# Mutating a nanobody against MraZ

The starting design is a nanobody modelled against helices and loops of MraZ, a transcriptional regulator from Paracoccaceae. The structures and binding changes described here are all predictions, not measurements.

Target sequence: MTVGPKRAQSGPTAGRASEEARPVFVPREAGVGRALRPAFRGKSVHKVDGKGRVSIPASFRVELRRGDPEWSDGEPPRFILVHGQARQAGYLECYTIAEMARLERKIRKIPTREARENAVRMYITESTYLEVDPNGRIVLPKDLRELIGAEDELLFLGHLDTFRIALPEVARAEEEARRARMIEGDPGSDPLAALDLIPDEDDE

Starting nanobody: QVQLQESGGGLVQAGGSLRLSCVASGRISRGALMVWFRQAPGKERKFVAAIVFQVTYYAESVKGRFTISRDNAKNTVHLQMNSLKPEDTAVYYCHSSNTRTKEEYWGKGTQVTVSS

A model of the two together, with the target as the first chain:
Amino acid sequence: MTVGPKRAQSGPTAGRASEEARPVFVPREAGVGRALRPAFRGKSVHKVDGKGRVSIPASFRVELRRGDPEWSDGEPPRFILVHGQARQAGYLECYTIAEMARLERKIRKIPTREARENAVRMYITESTYLEVDPNGRIVLPKDLRELIGAEDELLFLGHLDTFRIALPEVARAEEEARRARMIEGDPGSDPLAALDLIPDEDDE
Amino acid sequence: QVQLQESGGGLVQAGGSLRLSCVASGRISRGALMVWFRQAPGKERKFVAAIVFQVTYYAESVKGRFTISRDNAKNTVHLQMNSLKPEDTAVYYCHSSNTRTKEEYWGKGTQVTVSS
Repeated sequence: MTVGPKRAQSGPTAGRASEEARPVFVPREAGVGRALRPAFRGKSVHKVDGKGRVSIPASFRVELRRGDPEWSDGEPPRFILVHGQARQAGYLECYTIAEMARLERKIRKIPTREARENAVRMYITESTYLEVDPNGRIVLPKDLRELIGAEDELLFLGHLDTFRIALPEVARAEEEARRARMIEGDPGSDPLAALDLIPDEDDE
Repeated sequence: QVQLQESGGGLVQAGGSLRLSCVASGRISRGALMVWFRQAPGKERKFVAAIVFQVTYYAESVKGRFTISRDNAKNTVHLQMNSLKPEDTAVYYCHSSNTRTKEEYWGKGTQVTVSS
């Protein structure tokens, strides 16, 4: 997804371009909606006070504003926090407004009623809106703090299209488990091999 | 300062079960990372399972057979090991770490031997 620059030098001259235009599958990464999928990057640990206030990384706040079609200067950035998997996975997953809208459209297209209802429960019912205050902080609701075991620190982890909030120790535990899978030779542990399967876009 | 003491190891036939316990001498936060590692003779120490708060993680080789849990009232972490195999034979170590202070603590280990 993210990956590199969008396509694309267009380019070619008309006649032959018609065949290239035929892959009018327009590279997925842009189109209108393609224009600006978020790219949440990096990780940082932030202190949480007794009321549940915690700073959102500055670069994440930029992505939140960019991903909100109705945001304008002077208004708080908004986002949607999903907690349906938090008890088992240990993290809260945070979507821009636009990314959540994209997910909602996909959910509506799930053909099997039971699967669709399970997705609605996981991503829509178990979600809430949050606003970032003028100082760049949110108040994480008490029930969500209790759900993930939050005390005085939280890790913010960029996950490309979303970001995650978790105990720092969750990230360390996942690292240990991932390292163990690499030692066991799990084929899915090699991201370079996975990337090699995906063709480069035209980068000329 | 925290000291960790494992117990519950022993000799068991393949297919059997054992329950390991790790008791901490000092208070361990519910959010602390608690890990079981194991080390077979001549091999490097390997991750087995971890628990943070109520979230659990397992090495693929033990998934479905082992269950990690914690009893905060007794300051204890358990590893329930079912359907044991000879390749589970190892010394099992309990480990705790605190990401804020960077302190790490290890138990002395408990031997698990699975005979065929």

Numbering runs sequentially along each chain, without an antibody scheme. The nanobody's Leu33, Phe47, Val52 and Tyr57 line the target helix spanning Glu169 to Ala180. Among its binding loops, CDR1 reaches target Glu151, CDR2 rests against target Ala89, Gly90, Ile148 and Gly149, and CDR3 makes polar contacts with target Asp152, Glu169 and Arg172.

Each mutant is built on the template, the best nanobody so far.

## Ser29Asn, Gly31Asn, Phe53Arg

Suppose we change serine 29 to asparagine, glycine 31 to asparagine and phenylalanine 53 to arginine. Is the binder poorer?

Result: No, it is predicted to be better, and becomes the template.

Asn31 and Arg53 add hydrogen bonds to the target backbone at Gly149 and Glu146 respectively, while Asn29 preserves the bond to target Glu151. Exposed backbone plausibly suits these hydrogen-bond donors, though no mutation earns individual credit.

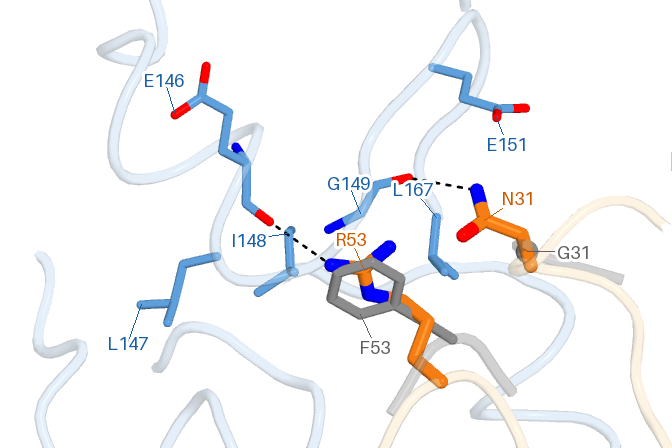
Phenylalanine 53 to arginine and glycine 31 to asparagine near target Glu146 and Gly149, with old side chains gray, new ones orange and target residues blue. In every panel, a dashed line is a polar contact in that particular model; the discussion ignores those that don't recur across predictions.

## Tyr57Phe, Arg100Ser

With tyrosine 57 to phenylalanine and arginine 100 to serine, is binding better, worse or the same?

Result: Better, by prediction. Both mutations carry forward.

Phe57 covers target Ala173, Glu174 and Ala177 as tyrosine did, suggesting the hydroxyl is dispensable. Ser100 gives up a salt bridge to target Asp152, so the contacts don't readily explain the gain.

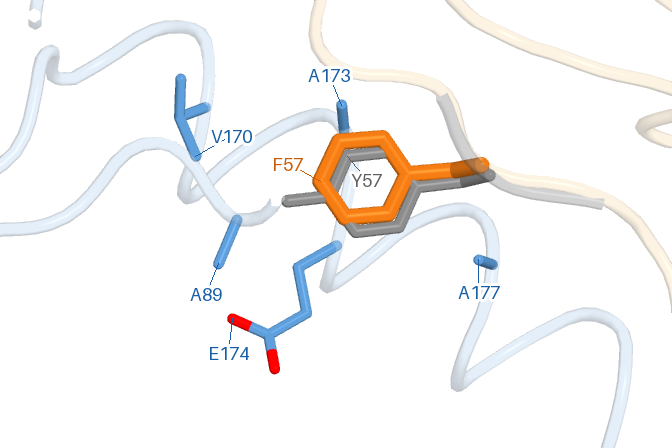
Tyrosine 57 to phenylalanine beside target Ala173, Glu174 and Ala177.

## Val55Ile, Ser100Tyr

Would valine 55 to isoleucine and serine 100 to tyrosine hurt the nanobody's grip?

Result: No, predicted binding holds steady. The template stays.

Like valine, Ile55 sits against target Gln88, Ala89 and Gly90. Tyr100 lies against target Asp152 and Glu153, which serine only grazed, without evident benefit.

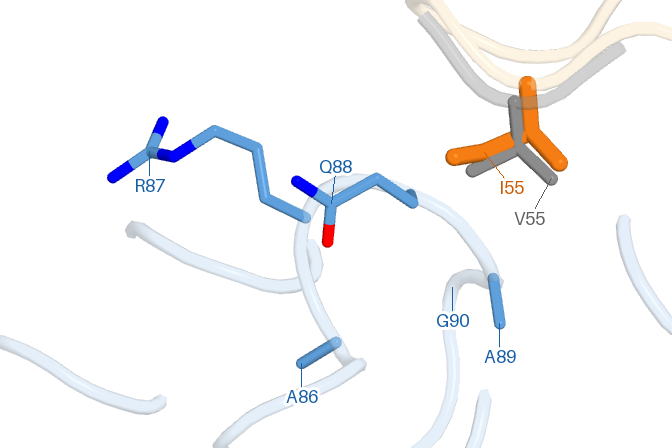
Valine 55 to isoleucine beside target Gln88, Ala89 and Gly90.

## Asn29Tyr, Val52Ser

Suppose we change asparagine 29 to tyrosine and valine 52 to serine. Does binding suffer?

Result: Yes, it is predicted to be far poorer.

In the template, Asn29 brushes target Glu151 and Val52 nestles against target Glu169 and Val170. The mutant cannot be placed reliably, so lost hydrophobic packing is only a guess.

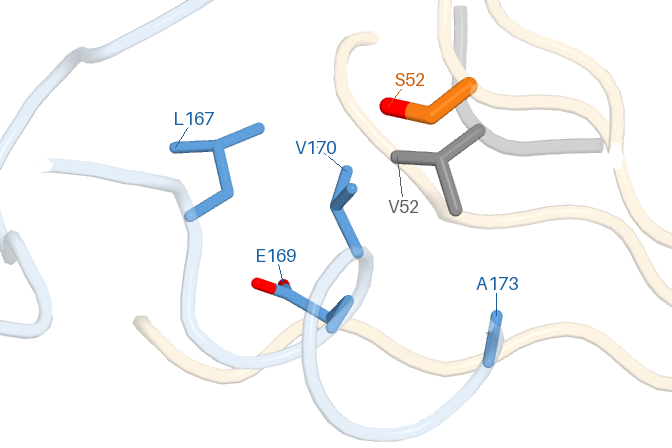
Valine 52 to serine, with target Glu169 and Val170.

## Val55Ala, Ser97Ala

Do valine 55 to alanine and serine 97 to alanine leave binding better, worse or unchanged?

Result: About the same in the model, so neither is kept.

Ala55 retains only target Ala89, and Ala97 loses the hydrogen bond to target Arg172. That arginine gains a salt bridge with the nanobody's Glu104, which may compensate.

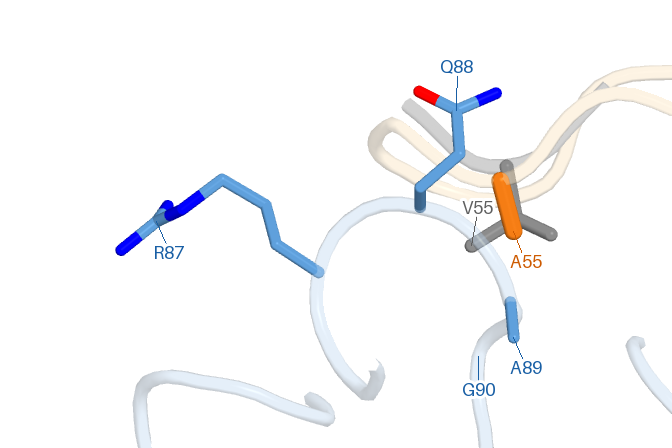
Valine 55 to alanine near target Ala89.

## Ala32Val, Ala50Leu

Would alanine 32 to valine and alanine 50 to leucine loosen the grip?

Result: Yes, predicted binding weakens greatly.

The alanines lightly touch target Glu169 and Ala173 respectively. Larger side chains might crowd that helix, but the mutant has no dependable modelled position to confirm this.

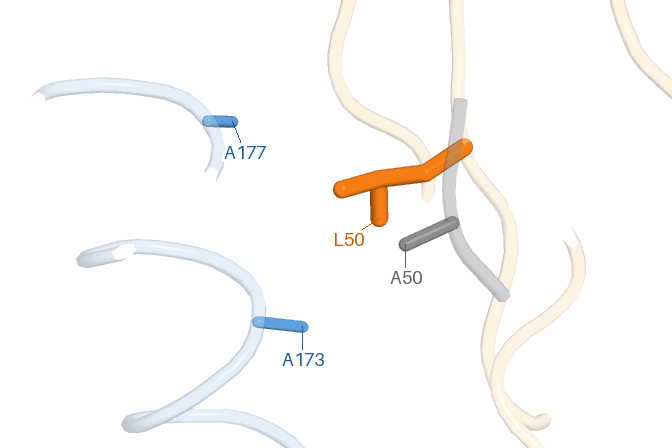
Alanine 50 to leucine, with target Ala173 and Ala177.

## Arg53Tyr, Phe57Gly, Ser97Val

Suppose we change arginine 53 to tyrosine, phenylalanine 57 to glycine and serine 97 to valine. Is this a poorer binder?

Result: Yes, far poorer, by prediction.

Tyr53 keeps the bond to target Glu146's backbone. Gly57, however, abandons the target helix, and Val97 cannot hydrogen-bond to target Arg172. Since alanine at 97 was tolerated, the missing ring seems the likelier cause.

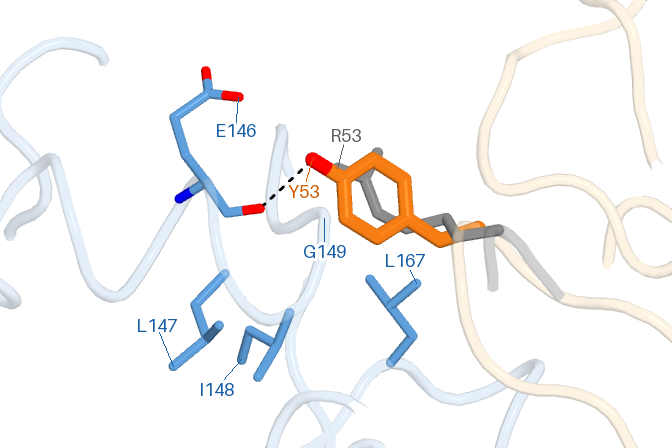
Arginine 53 to tyrosine near target Glu146, Ile148 and Gly149.

## Asn29Ser, Gln54Val, Thr99Ser

How does the mutant with asparagine 29 to serine, glutamine 54 to valine and threonine 99 to serine compare?

Result: Predicted binding is about the same. The template stands.

Ser29 still skims target Glu151, while Val54 loses a bond to target Arg87's backbone. Ser99 preserves threonine's hydrogen bonds to target Glu169 and Arg172, suggesting the methyl group matters little.

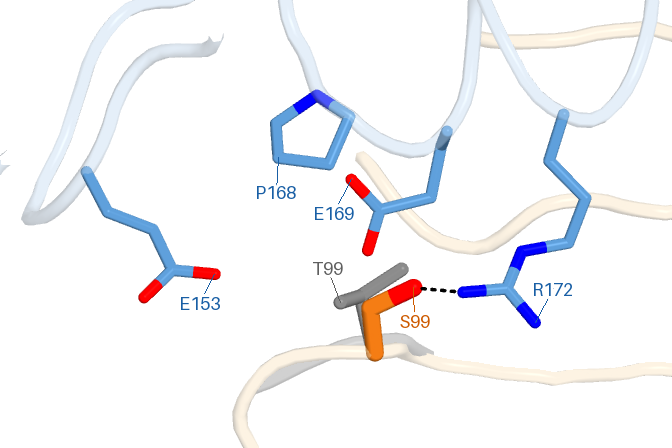
Threonine 99 to serine near target Glu169 and Arg172.

## Asn98Arg, Thr99Ser

Would asparagine 98 to arginine and threonine 99 to serine hurt binding?

Result: No, they improve it in the model. This becomes the template.

Asn98 made only glancing contact, whereas Arg98 forms salt bridges with target Glu151, Asp152 and Glu169. Ser99 gains a hydrogen bond to target Glu153, and Ser100 bonds to target Asp152 and Glu153. Positive charge in this acidic patch probably helps, though arginine is never tested alone.

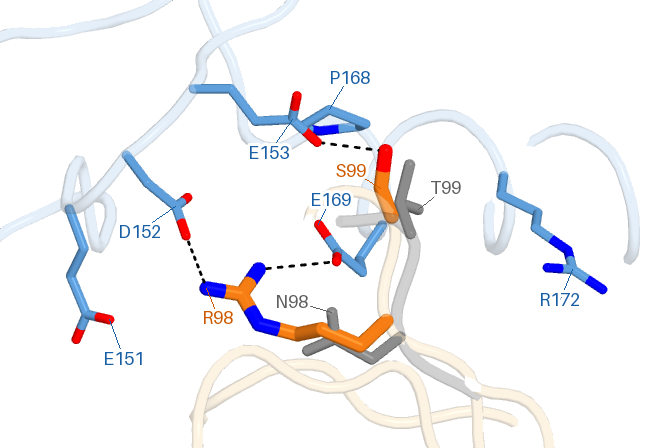
Asparagine 98 to arginine and threonine 99 to serine among target Glu151, Asp152, Glu153 and Glu169.

## Leu33Phe, Ser100Ile

Suppose we change leucine 33 to phenylalanine and serine 100 to isoleucine. Does binding decline?

Result: Yes, the predicted decline is large.

Phe33 meets the same target residues as leucine, Glu169, Arg172 and Ala173, though a rigid ring may fit less comfortably. Ile100 loses serine's hydrogen bonds, and Arg98 loses its bridge to target Asp152.

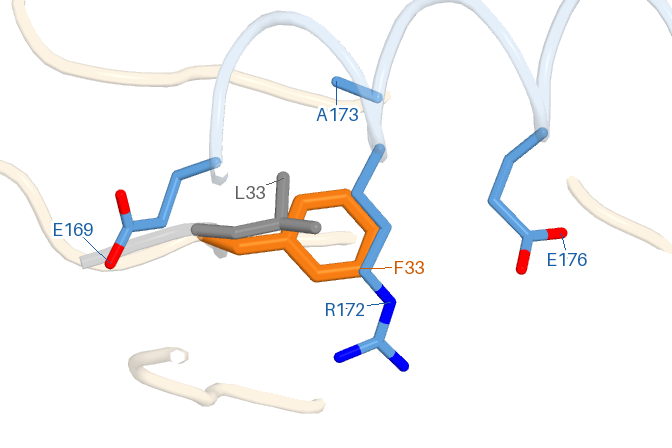
Leucine 33 to phenylalanine beside target Glu169, Arg172 and Ala173.

## Ser99Asn, Ser100Asn

Are serine 99 to asparagine and serine 100 to asparagine better, worse or the same for binding?

Result: About the same, as computed. The serines stay.

Both asparagines, also small and polar, reproduce the serines' hydrogen bonds to the target's acidic patch. Arg98 again loses target Asp152, so that bridge alone seems dispensable.

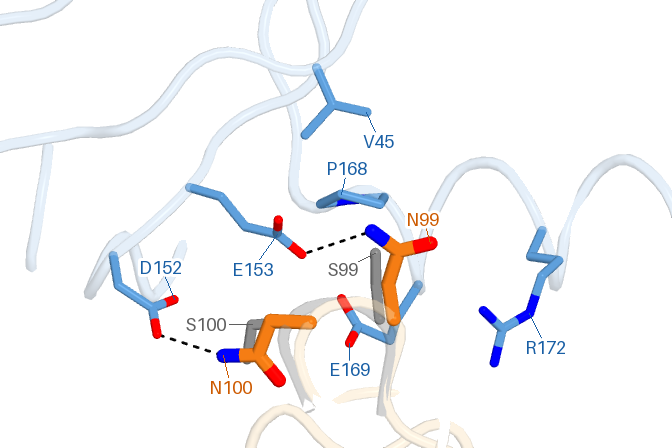
Serines 99 and 100 to asparagine near target Asp152, Glu153 and Glu169.

## Asn29Thr, Phe57Leu, Ser100Leu

Would asparagine 29 to threonine, phenylalanine 57 to leucine and serine 100 to leucine weaken the grip?

Result: Yes, weaker binding is predicted.

Leu57 still touches target Ala173 and Glu174, but Thr29 loses the hydrogen bond to target Glu151, and Leu100 those to target Asp152 and Glu153. The thinner polar network may account for the drop.

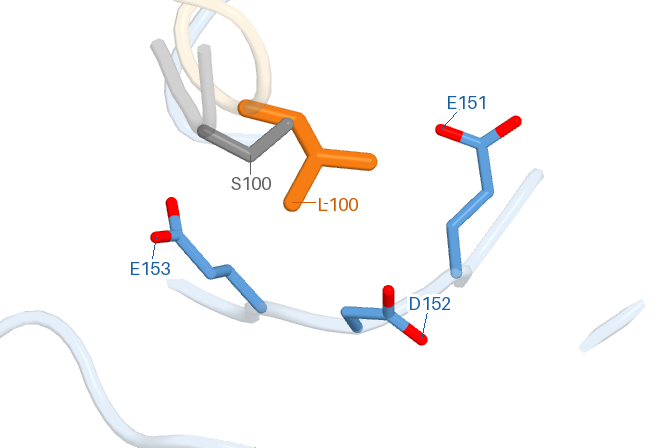
Serine 100 to leucine near target Asp152 and Glu153.

## Leu33Phe, Phe57Ser

Suppose we combine leucine 33 to phenylalanine with phenylalanine 57 to serine. Is the binder poorer?

Result: Yes, much poorer in the model.

Phe33 extends its contacts to target Glu176, while little Ser57 scarcely reaches the helix its predecessor covered. Either could disturb the fit.

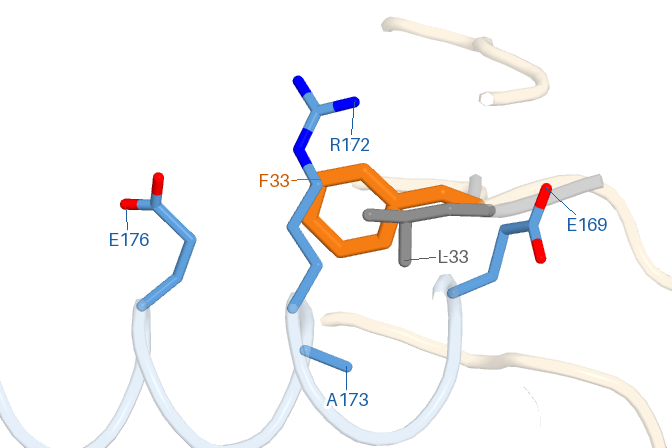
Leucine 33 to phenylalanine near target Arg172 and Glu176.

## Asn31His, Leu33Tyr, Gln54Glu

With asparagine 31 to histidine, leucine 33 to tyrosine and glutamine 54 to glutamate, is binding better, worse or unchanged?

Result: Far worse, by prediction.

His31 adds a hydrogen bond to target Glu151, Glu54 trades its backbone bond with target Arg87 for a salt bridge, and Tyr33 keeps leucine's neighbors. These contacts don't explain the drop, but a ring at 33 is again suspect.

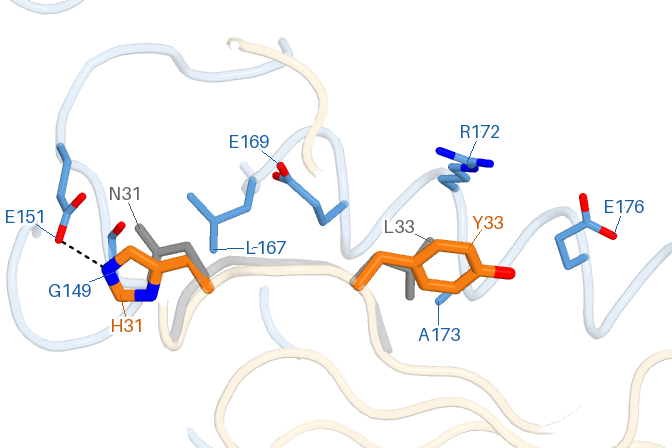
Asparagine 31 to histidine and leucine 33 to tyrosine near target Glu151 and Arg172.

## Gln54Gly, Ser99His

Would glutamine 54 to glycine and serine 99 to histidine hurt the grip?

Result: No, it is expected to hold steady. Neither carries forward.

Gly54 lets go of target Arg87, while His99 keeps serine's hydrogen bonds and also reaches target Val45. The effects may cancel, or both may be small.

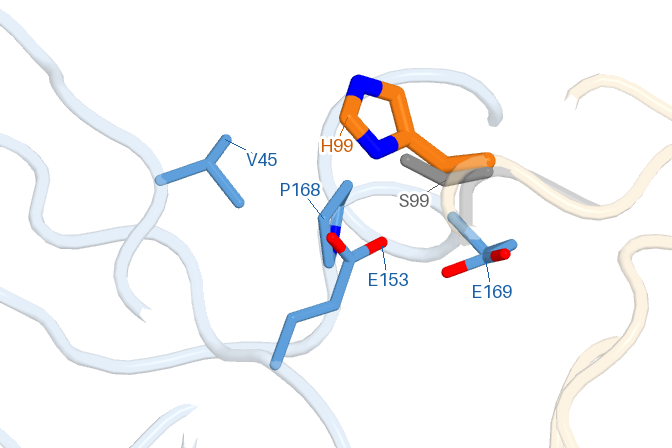
Serine 99 to histidine near target Val45 and Glu153.

## Arg53His, Phe57Asp

Suppose we change arginine 53 to histidine and phenylalanine 57 to aspartate. Does binding suffer?

Result: Yes, predicted binding falls sharply.

His53 keeps arginine's contacts and adds a bond to target Leu147's backbone. Asp57 leaves target Ala173 and Glu174 for Ala177 and a salt bridge with target Arg181. Charge seems a poor substitute for the ring's hydrophobic cover.

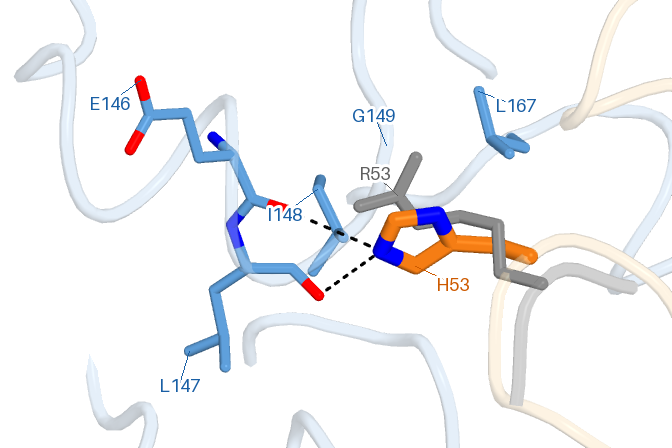
Arginine 53 to histidine near target Glu146 and Leu147.

## Val52Ile, Ser100Gln

Do valine 52 to isoleucine and serine 100 to glutamine make binding better, worse or the same?

Result: Worse, as modelled.

Ile52 adds contact with target Leu167. Gln100 bonds to target Asp152's backbone but loses target Glu153. The nanobody's Asn29 and Gln54 also lose hydrogen bonds, suggesting that extra bulk shifts the interface.

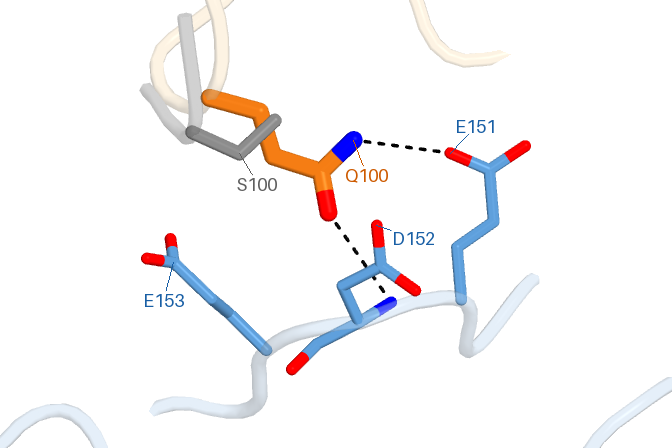
Serine 100 to glutamine near target Asp152 and Glu153.

## The final design

The best design is the template established by asparagine 98 to arginine and threonine 99 to serine. It also carries Asn29, Asn31, Arg53, Phe57 and Ser100, and is predicted to bind far better than the start, with a confidently modelled interface.

Final sequence: QVQLQESGGGLVQAGGSLRLSCVASGRINRNALMVWFRQAPGKERKFVAAIVRQVTFYAESVKGRFTISRDNAKNTVHLQMNSLKPEDTAVYYCHSSRSSTKEEYWGKGTQVTVSS

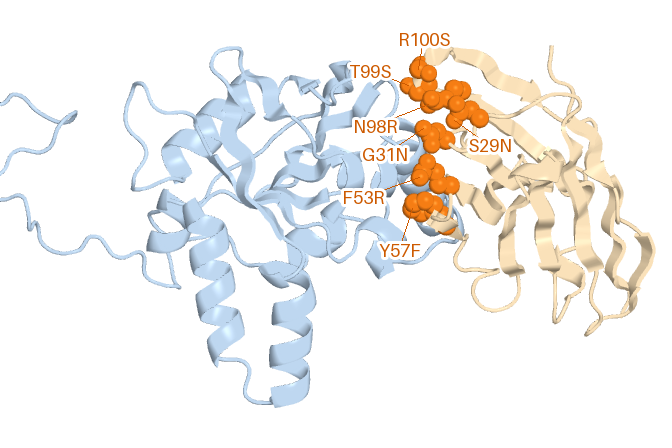
The final complex, with MraZ pale blue, the nanobody pale orange and its changed side chains as orange spheres.

## What MraZ wants from a binder

Along the target helix, the predictions favor hydrophobic side chains of the right size: the nanobody's Leu33, Val52 and Phe57, alongside the unvaried Phe47. For the exposed backbone at target Gly149 and Glu146, they favor donors such as Asn31 and Arg53. For the acidic patch, they favor positive Arg98 beside hydrogen-bonding residues at 99 and 100. Nanobody positions 54, 55 and 99 appear tolerant.

The predictions argue against rings at nanobody position 33, losing the ring at 57, enlarging Ala32 and Ala50 together, and bulky residues at 100 once Arg98 is present. Because every mutant combines mutations, these preferences remain inferences.